Interviewer: The target is a peptidase A2 domain-containing protein from Caulobacteraceae, possibly just one domain of it.

Target sequence: MPNESVGFKSGLGGLSAADMLVQIGPTVHVDIGRKSRSEPGKAPDLAGKRIKALIDTGAGGDCIDETLAQELRLPATEKGVISGVGGRHEAVIYTARLYVPALDRLLFQQFTGVRLAEGEQLHRVLLGRTFLRHYRMSYDGVSGQVELSTGED

Starting minibinder, 94 residues: MEEVLKEFLEFLEELFEDDKEKAEKYKKKSRKIFKYHEKYAKVKGYPVKATLTVYMGDSYMVILEVGGISLEAKTKTKESLKKFIEDYIEDSNN

Structure prediction before any mutation:
């Protein structure tokens, strides 16, 4: 599979692609929901929502905005503990289906609920190192380009 | 694929050992789900490839990769893993 771009190929509004990468971060569109209906050869229908996800090497696991999880009525399976700058906090663990159209990848997994809706948050999902373990990532801060590829030849 | 399916069915037997009727129901549904993933991979031109990792001890974990579909959970209790698997199986084969 060839590379998939999750960075910025050109600037916007007087900002360079590199500036966009700094301000926004590597971004991919995802569909997220609690169901999966599909036919062979077609993209899955999750009966959910298309949103932006941040690719976040600083996060161990994948996270979802609490408000979005509640909007989608995702099952809450357990409570967990997260560590951040402010210390350790209790968090709800949700289950969801997530489809990444650019990668044609369907994930059925747990997501840690976090508060992403405070302020003007562009991303409603964080895809952390548990997601990235399946890809090679090239991050070029000079050009603003970020690429993901599989380990398959 | 056939070997990973076998391992997954054995996992279901162990996970649902307290409810044999459910175990058999989910094994039957899982065979259909795996056939579906195989067909999807062939239509898309993906390798028909699968891997499975399970752990059931002081915590519970499943990682299943079948074609372009990934299933992953780590839970503190057996009941949470059972619920996760039920949600996967029942919603994947409508």
């Amino acid at each position: 599979m060839p590379n998939e771009s999750v960075g910025f190929k050109s600037g916007l509004g007087g900002l360079s692609a590199a500036d966009m990468l700094v301000q926004i971060g590597p971004t991919v569109h995802v569909d997220i929901g609690r169901k999966s209906r599909s036919e062979p050869g077609k993209a899955p229908d999750l009966a959910g929502k298309r949103i932006k996800a941040l690719i976040d090497t600083g996060a161990g696991g994948d996270c979802i905005d609490e408000t979005l999880a509640q909007e989608l009525r995702l099952p809450a399976t357990e409570k967990g503990v997260i560590s951040g700058v402010g210390g350790r906090h209790e968090a709800v663990i949700y289950t969801a289906r997530l489809y990444v159209p650019a990668l044609d990848r369907l994930l059925f997994q747990q997501f840690t609920g976090v508060r992403l809706a405070e302020g003007e948050q562009l991303h409603r999902v964080l895809l952390g190192r548990t997601f990235l373990r399946h890809y090679r990532m090239s991050y070029d801060g000079v050009s603003g380009q970020v690429e993901l590829s599989t380990g398959e030849d | 694929m056939e070997e990973v399916l076998k391992e997954f069915l054995e996992f279901l037997e162990e996970l649902f050992e307290d409810d044999k009727e459910k175990a058999e129901k989910y094994k039957k549904k899982s065979r259909k789900i795996f056939k579906y993933h195989e067909k999807y991979a062939k239509v898309k031109g993906y390798p028909v490839k699968a891997t499975l990792t399970v752990y059931m001890g002081d915590s519970y974990m499943v990682i299943l990769e079948v074609g372009g579909i990934s299933l992953e959970a780590k839970t503190k209790t057996k009941e949470s893993l059972k619920k996760f698997i039920e949600d996967y199986i029942e919603d994947s084969n409508n």

Where does the binder sit?

Designer: Its third strand pairs with the target strand carrying Leu106 and Phe108. Its second helix lies by the target's Pro40 loop and Asp104, and its third helix covers target Phe108. These structures and all effects on binding are computed estimates, not measurements.

Interviewer: Would you expect G68N to destabilise the complex?

Designer: Yes, it is likely destabilised. Binder Gly68, in the loop before the third strand, makes a backbone hydrogen bond with target Leu106. The variant has no reliable pose, so contacts cannot explain the loss.

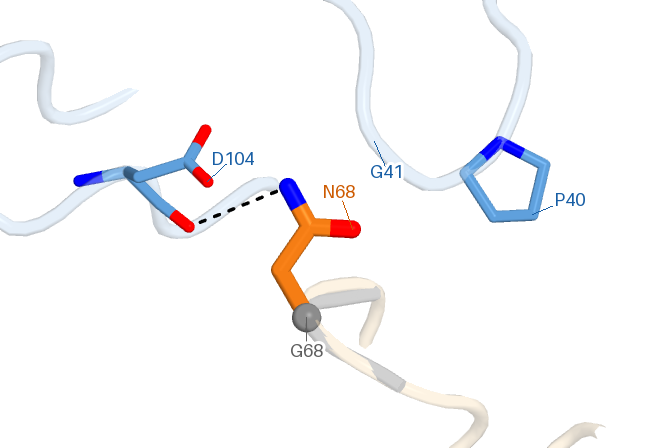
G68N near target Pro40, Gly41 and Asp104, with the old side chain gray, the new one orange and target residues blue. Each close-up shows one of several predicted models, with close polar atoms joined by dashes; the text counts only contacts that most of the models share.

Interviewer: How would you classify binding with G68N plus K76S?

Designer: Decreased, by prediction. The binder's loop residue Lys76 originally contacts target Glu78 and Lys79. Again the placement is too uncertain to interpret.

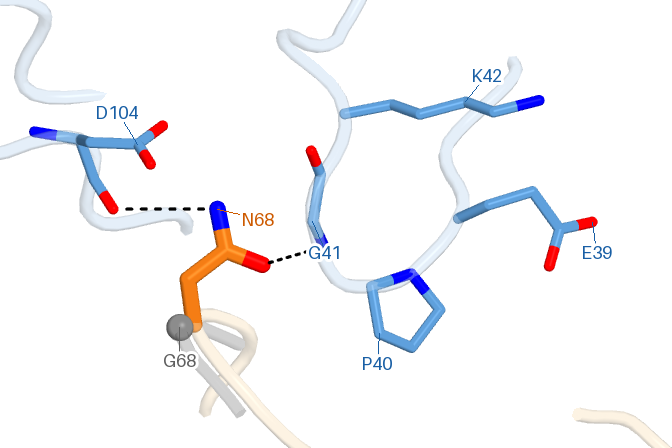
G68N near target Glu39 to Lys42 and Asp104.

Interviewer: Would V43E with D87E disrupt binding?

Designer: No, predicted binding improves, and this becomes the current lead. In the binder's second helix, Glu43 hydrogen-bonds to the backbone of target Gly41, which valine only grazed. In the third, Glu87 forms a salt bridge with target Arg34 and rests against Pro75, perhaps because it reaches farther than aspartate. Either mutation could be responsible.

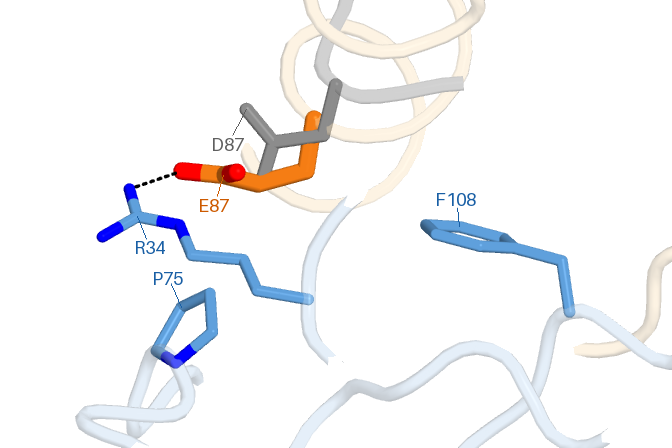
D87E with target Arg34, Pro75 and Phe108.

Interviewer: On this background, does G68N bind less well than the current lead?

Designer: No, it is predicted to bind far better, and we keep it. Glycine makes only faint contact here, whereas Asn68 hydrogen-bonds to the backbones of target Asp104 and Leu106. Binder Glu87 also meets target Phe108. The benefit apparently depends on the earlier mutations.

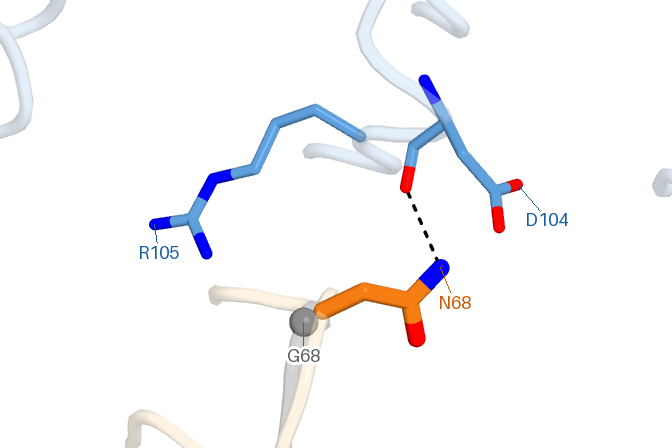
G68N with target Asp104 and Arg105.

Interviewer: Would K44Q with I69K destabilise the complex?

Designer: Yes, it probably would. Binder position 44, in the second helix, only brushes target Asp104 either way. Strand residue 69 still touches target Leu106, but lysine may suit that hydrophobic neighbour less than isoleucine.

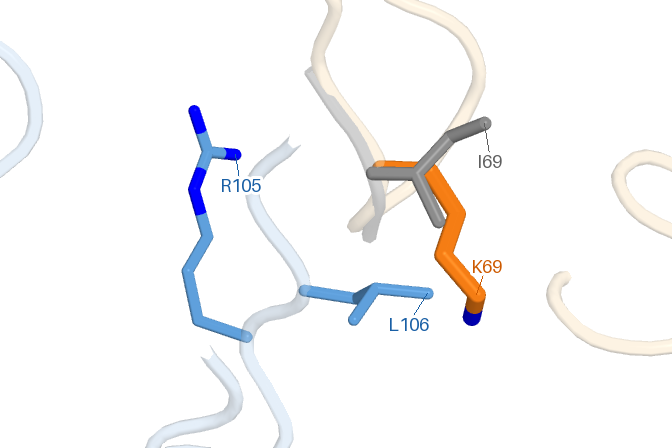
I69K with target Arg105 and Leu106.

Interviewer: Is binding increased, decreased or unchanged with E43I and E87V?

Designer: Greatly decreased in the model. Neither new residue holds a target contact, so the Gly41 hydrogen bond and Arg34 salt bridge vanish. The binder shifts, and its Tyr40 lets go of target Asp104.

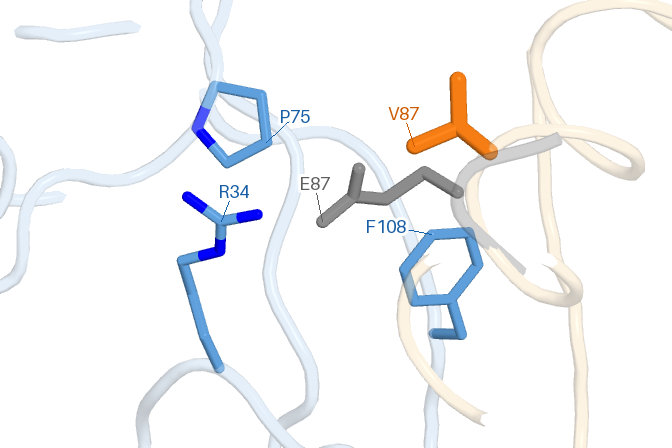
E87V with target Arg34, Pro75 and Phe108.

Interviewer: Would E43I alone disrupt binding?

Designer: No, predicted binding looks undisturbed. Isoleucine trades the hydrogen bond for contact with target Pro40 and Gly41, so this mutation alone cannot explain the previous loss.

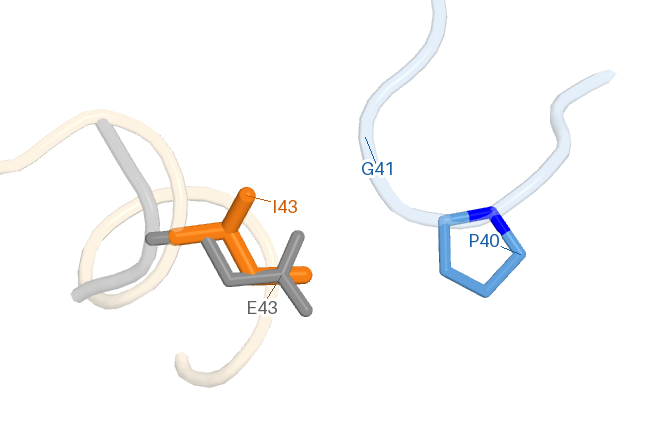
E43I with target Pro40 and Gly41.

Interviewer: Does the variant with K44Y and A73H bind less well?

Designer: Yes, much less well, by prediction. Binder Tyr44 loses lysine's faint contacts, while His73, in the third strand, touches target Gln110 as alanine did. Binder Tyr40 and Tyr46 stop packing against target Asp104. Added bulk may be responsible, though at which position is unclear.

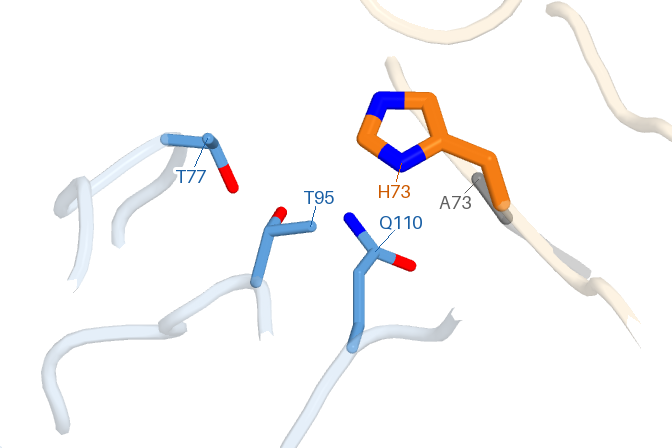
A73H with target Thr77, Thr95 and Gln110.

Interviewer: Would E7R destabilise the complex?

Designer: No, stability likely stays the same. Neither residue at this spot in the binder's first helix makes a lasting target contact.

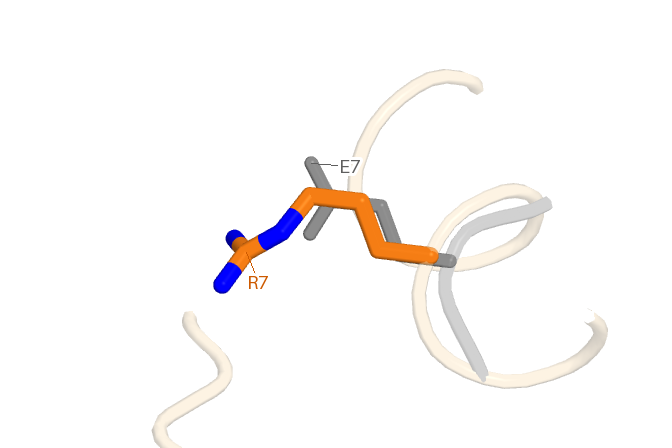
E7R, with no target residue close enough to draw.

Interviewer: How would you classify K44R with S70G?

Designer: Predicted binding is essentially unchanged. Binder Arg44 gains a salt bridge with target Asp104, without overall benefit. Gly70 keeps serine's strand pairing with target Leu106 and Phe108, since those hydrogen bonds use only the backbone.

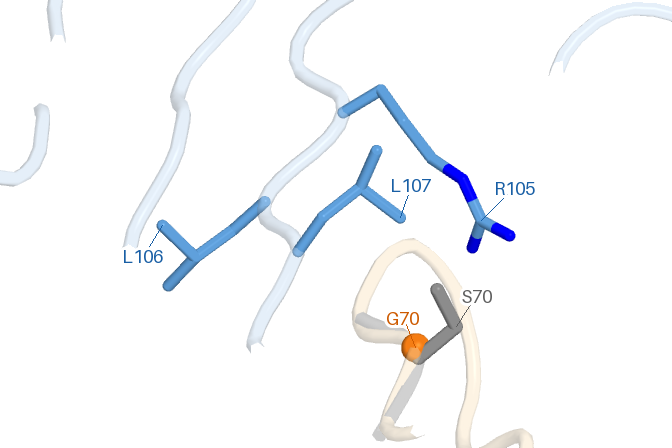
S70G with target Arg105, Leu106 and Leu107.

Interviewer: Would E43Y disrupt binding?

Designer: Yes, severely, in the model. Tyrosine swaps the bond to target Gly41 for one to Glu39 and leans on Pro40. The binder moves, and its Tyr40 loses target Asp104. Since isoleucine is tolerated, the ring's size is a plausible cause.

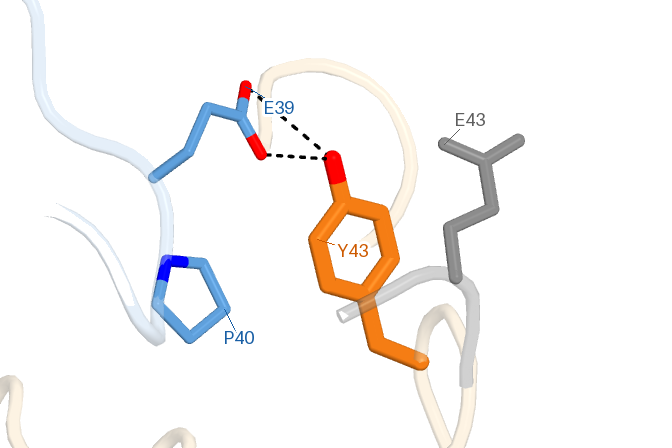
E43Y with target Glu39 and Pro40, the old binder laid onto the new pose.

Interviewer: Does the variant with E72K and E87V bind less well?

Designer: No, it is expected to bind about as well. Binder Lys72 loses the salt bridge to target Arg133 but keeps its backbone pairing with Phe108. Val87 loses target Arg34 but still touches Pro75 and Phe108. Both bridges seem dispensable here, suggesting that E87V's earlier loss arose from combining it with E43I.

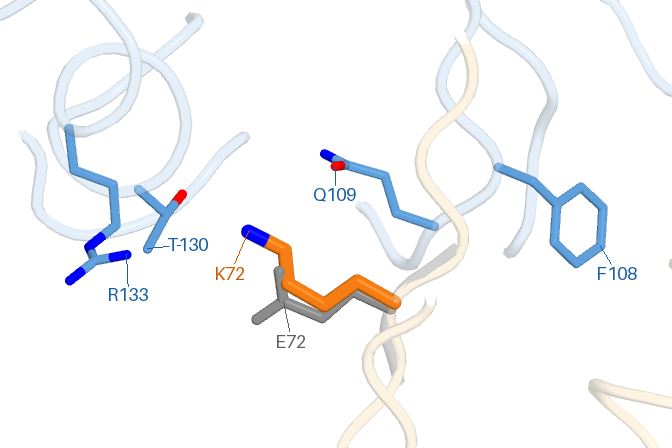
E72K with target Phe108, Gln109, Thr130 and Arg133.

Interviewer: Would Y88F destabilise the complex?

Designer: No, stability is likely unchanged. In the binder's third helix, either ring lies against target Phe108 while the backbone bonds to Arg97. The hydroxyl appears unnecessary.

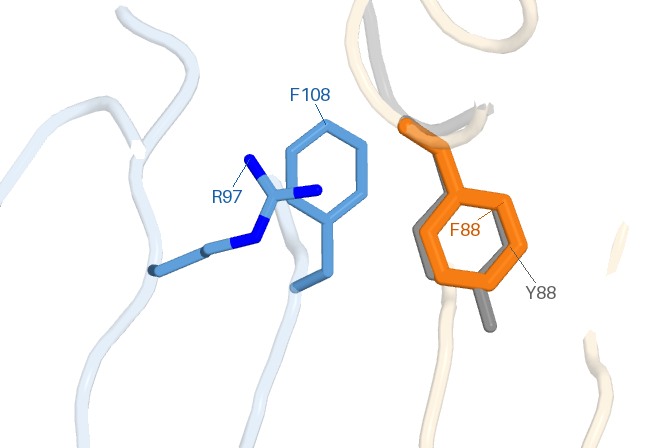
Y88F with target Arg97 and Phe108.

Interviewer: How would you classify N68L with E87N?

Designer: Predicted binding is decreased. Binder Leu68 keeps backbone pairing and touches target Met1 and Asp104, but cannot make asparagine's side-chain hydrogen bond. Asn87 keeps target Pro75 while losing Arg34 and Phe108. Both losses may contribute.

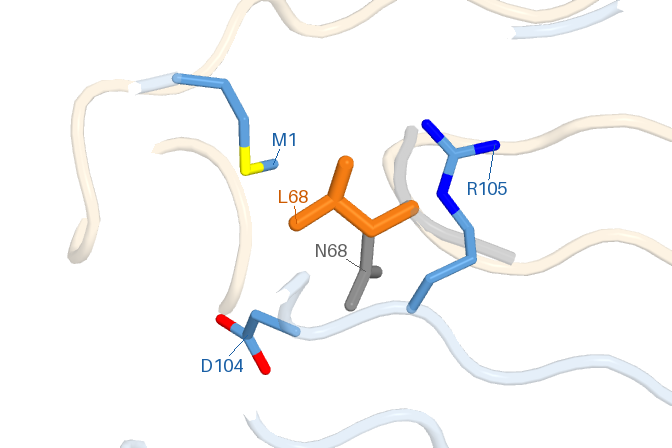
N68L with target Met1, Asp104 and Arg105.

Interviewer: Would P47K with I89L disrupt binding?

Designer: No, it enhances predicted binding and gives a new current lead. The binder's loop residue Lys47 reaches target Asp153, where proline had no stable contact. The charges are complementary, though only packing appears. Position 89, in the third helix, stays off the interface, while binder Tyr88 gains packing with target Arg97 and binder Ser92 bonds to target Ser36. The credit cannot be divided.

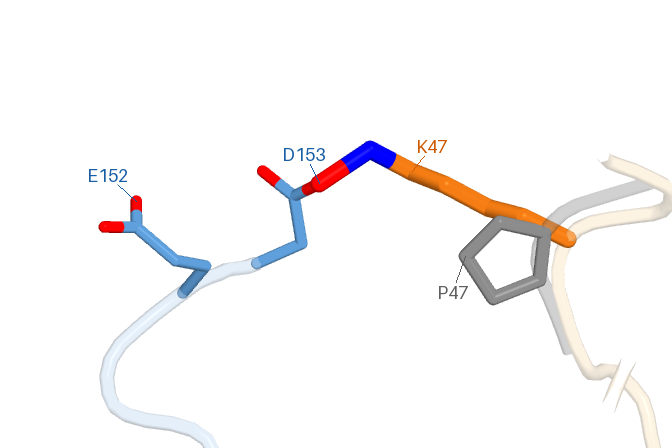
P47K with target Glu152 and Asp153.

Interviewer: Does the variant with N68F and F84Y bind less well?

Designer: Yes, according to the prediction. Binder Phe68 exchanges the Asp104 hydrogen bond for packing against target Pro44 and Leu106. Tyr84, in the third helix, keeps target Thr95 and Phe108 and bonds to the latter's backbone, but loses Gln109. Either larger residue might fit less well.

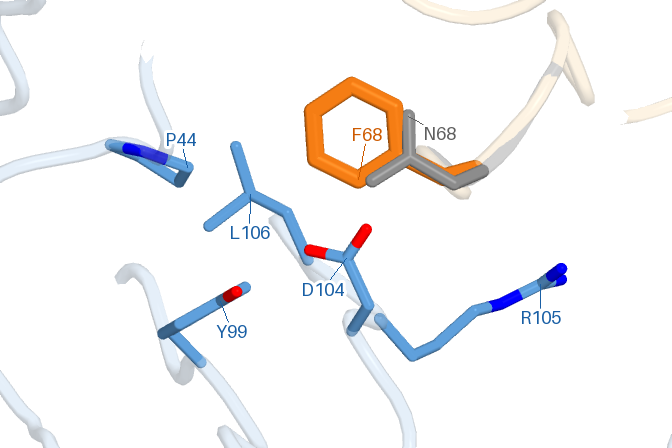
N68F with target Pro44, Tyr99 and Asp104 to Leu106.

Interviewer: Would Y40W destabilise the complex?

Designer: No, stability likely stays the same. The binder's tryptophan gives up tyrosine's hydrogen bond to target Asp104 and lies against Pro40 and Gly41. Binder Lys44 gains a salt bridge to Asp104, which may compensate.

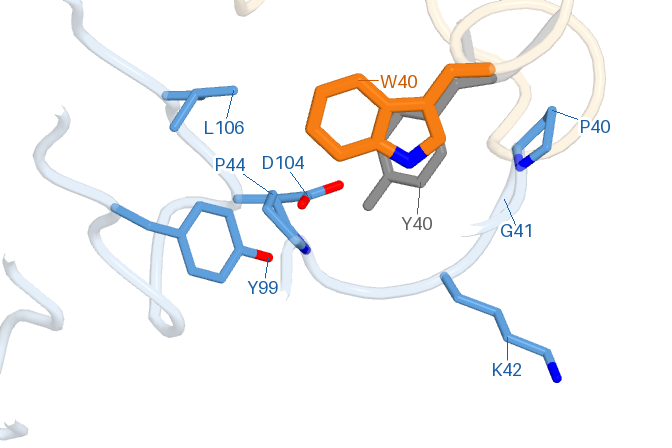
Y40W with target Pro40 to Lys42, Pro44, Tyr99, Asp104 and Leu106.

Interviewer: How would you classify Y46H with N68H?

Designer: About unchanged, by prediction. Both binder loop positions lose their hydrogen bonds to target Asp104, though His68 retains backbone pairing with Leu106. The contacts don't explain this tolerance, but those bonds seem not to be essential.

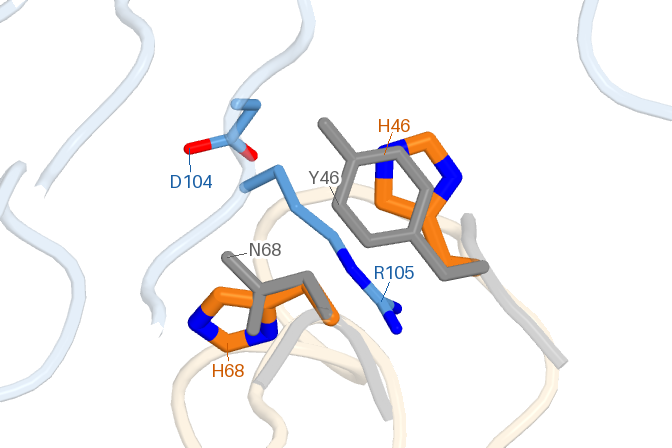
N68H and Y46H with target Asp104 and Arg105.

Interviewer: Which design is best overall?

Designer: The one carrying V43E, P47K, G68N, D87E and I89L. It is predicted to bind far better than the start, with a confidently modelled interface.

Its sequence: MEEVLKEFLEFLEELFEDDKEKAEKYKKKSRKIFKYHEKYAKEKGYKVKATLTVYMGDSYMVILEVGNISLEAKTKTKESLKKFIEEYLEDSNN

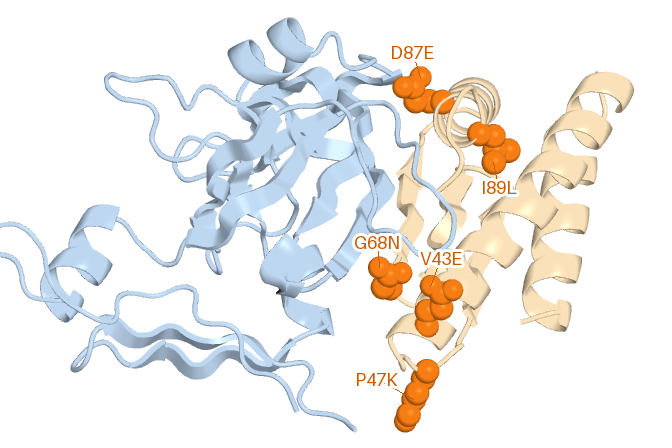
The whole final complex, with the target pale blue, the binder pale orange and side chains that differ from the start as orange spheres.

Interviewer: What does this target want from a binder?

Designer: The predictions favor backbone pairing from binder residues 68 to 74 along target Leu106 to Gln110, supported by hydrophobic Ile69 and Leu71 and by aromatic rings at 84 and 88 over target Phe108. Binder Tyr40, Tyr46 and Asn68 supply hydrogen bonds around target Asp104, although some can be spared. Position 68 does well with asparagine once Glu43 and Glu87 are present, and tolerates histidine alongside His46. Position 43 accepts glutamate or isoleucine, and 87 accepts glutamate or, in some combinations, valine. Lys47 and Leu89 are favored as a pair.

The predictions argue against tyrosine at 43 and against replacing both glutamates at 43 and 87 with hydrophobic residues. Large hydrophobic residues at 68, added bulk at 44 and 73, and lysine at 69 are also suspect, though each appears only alongside another mutation.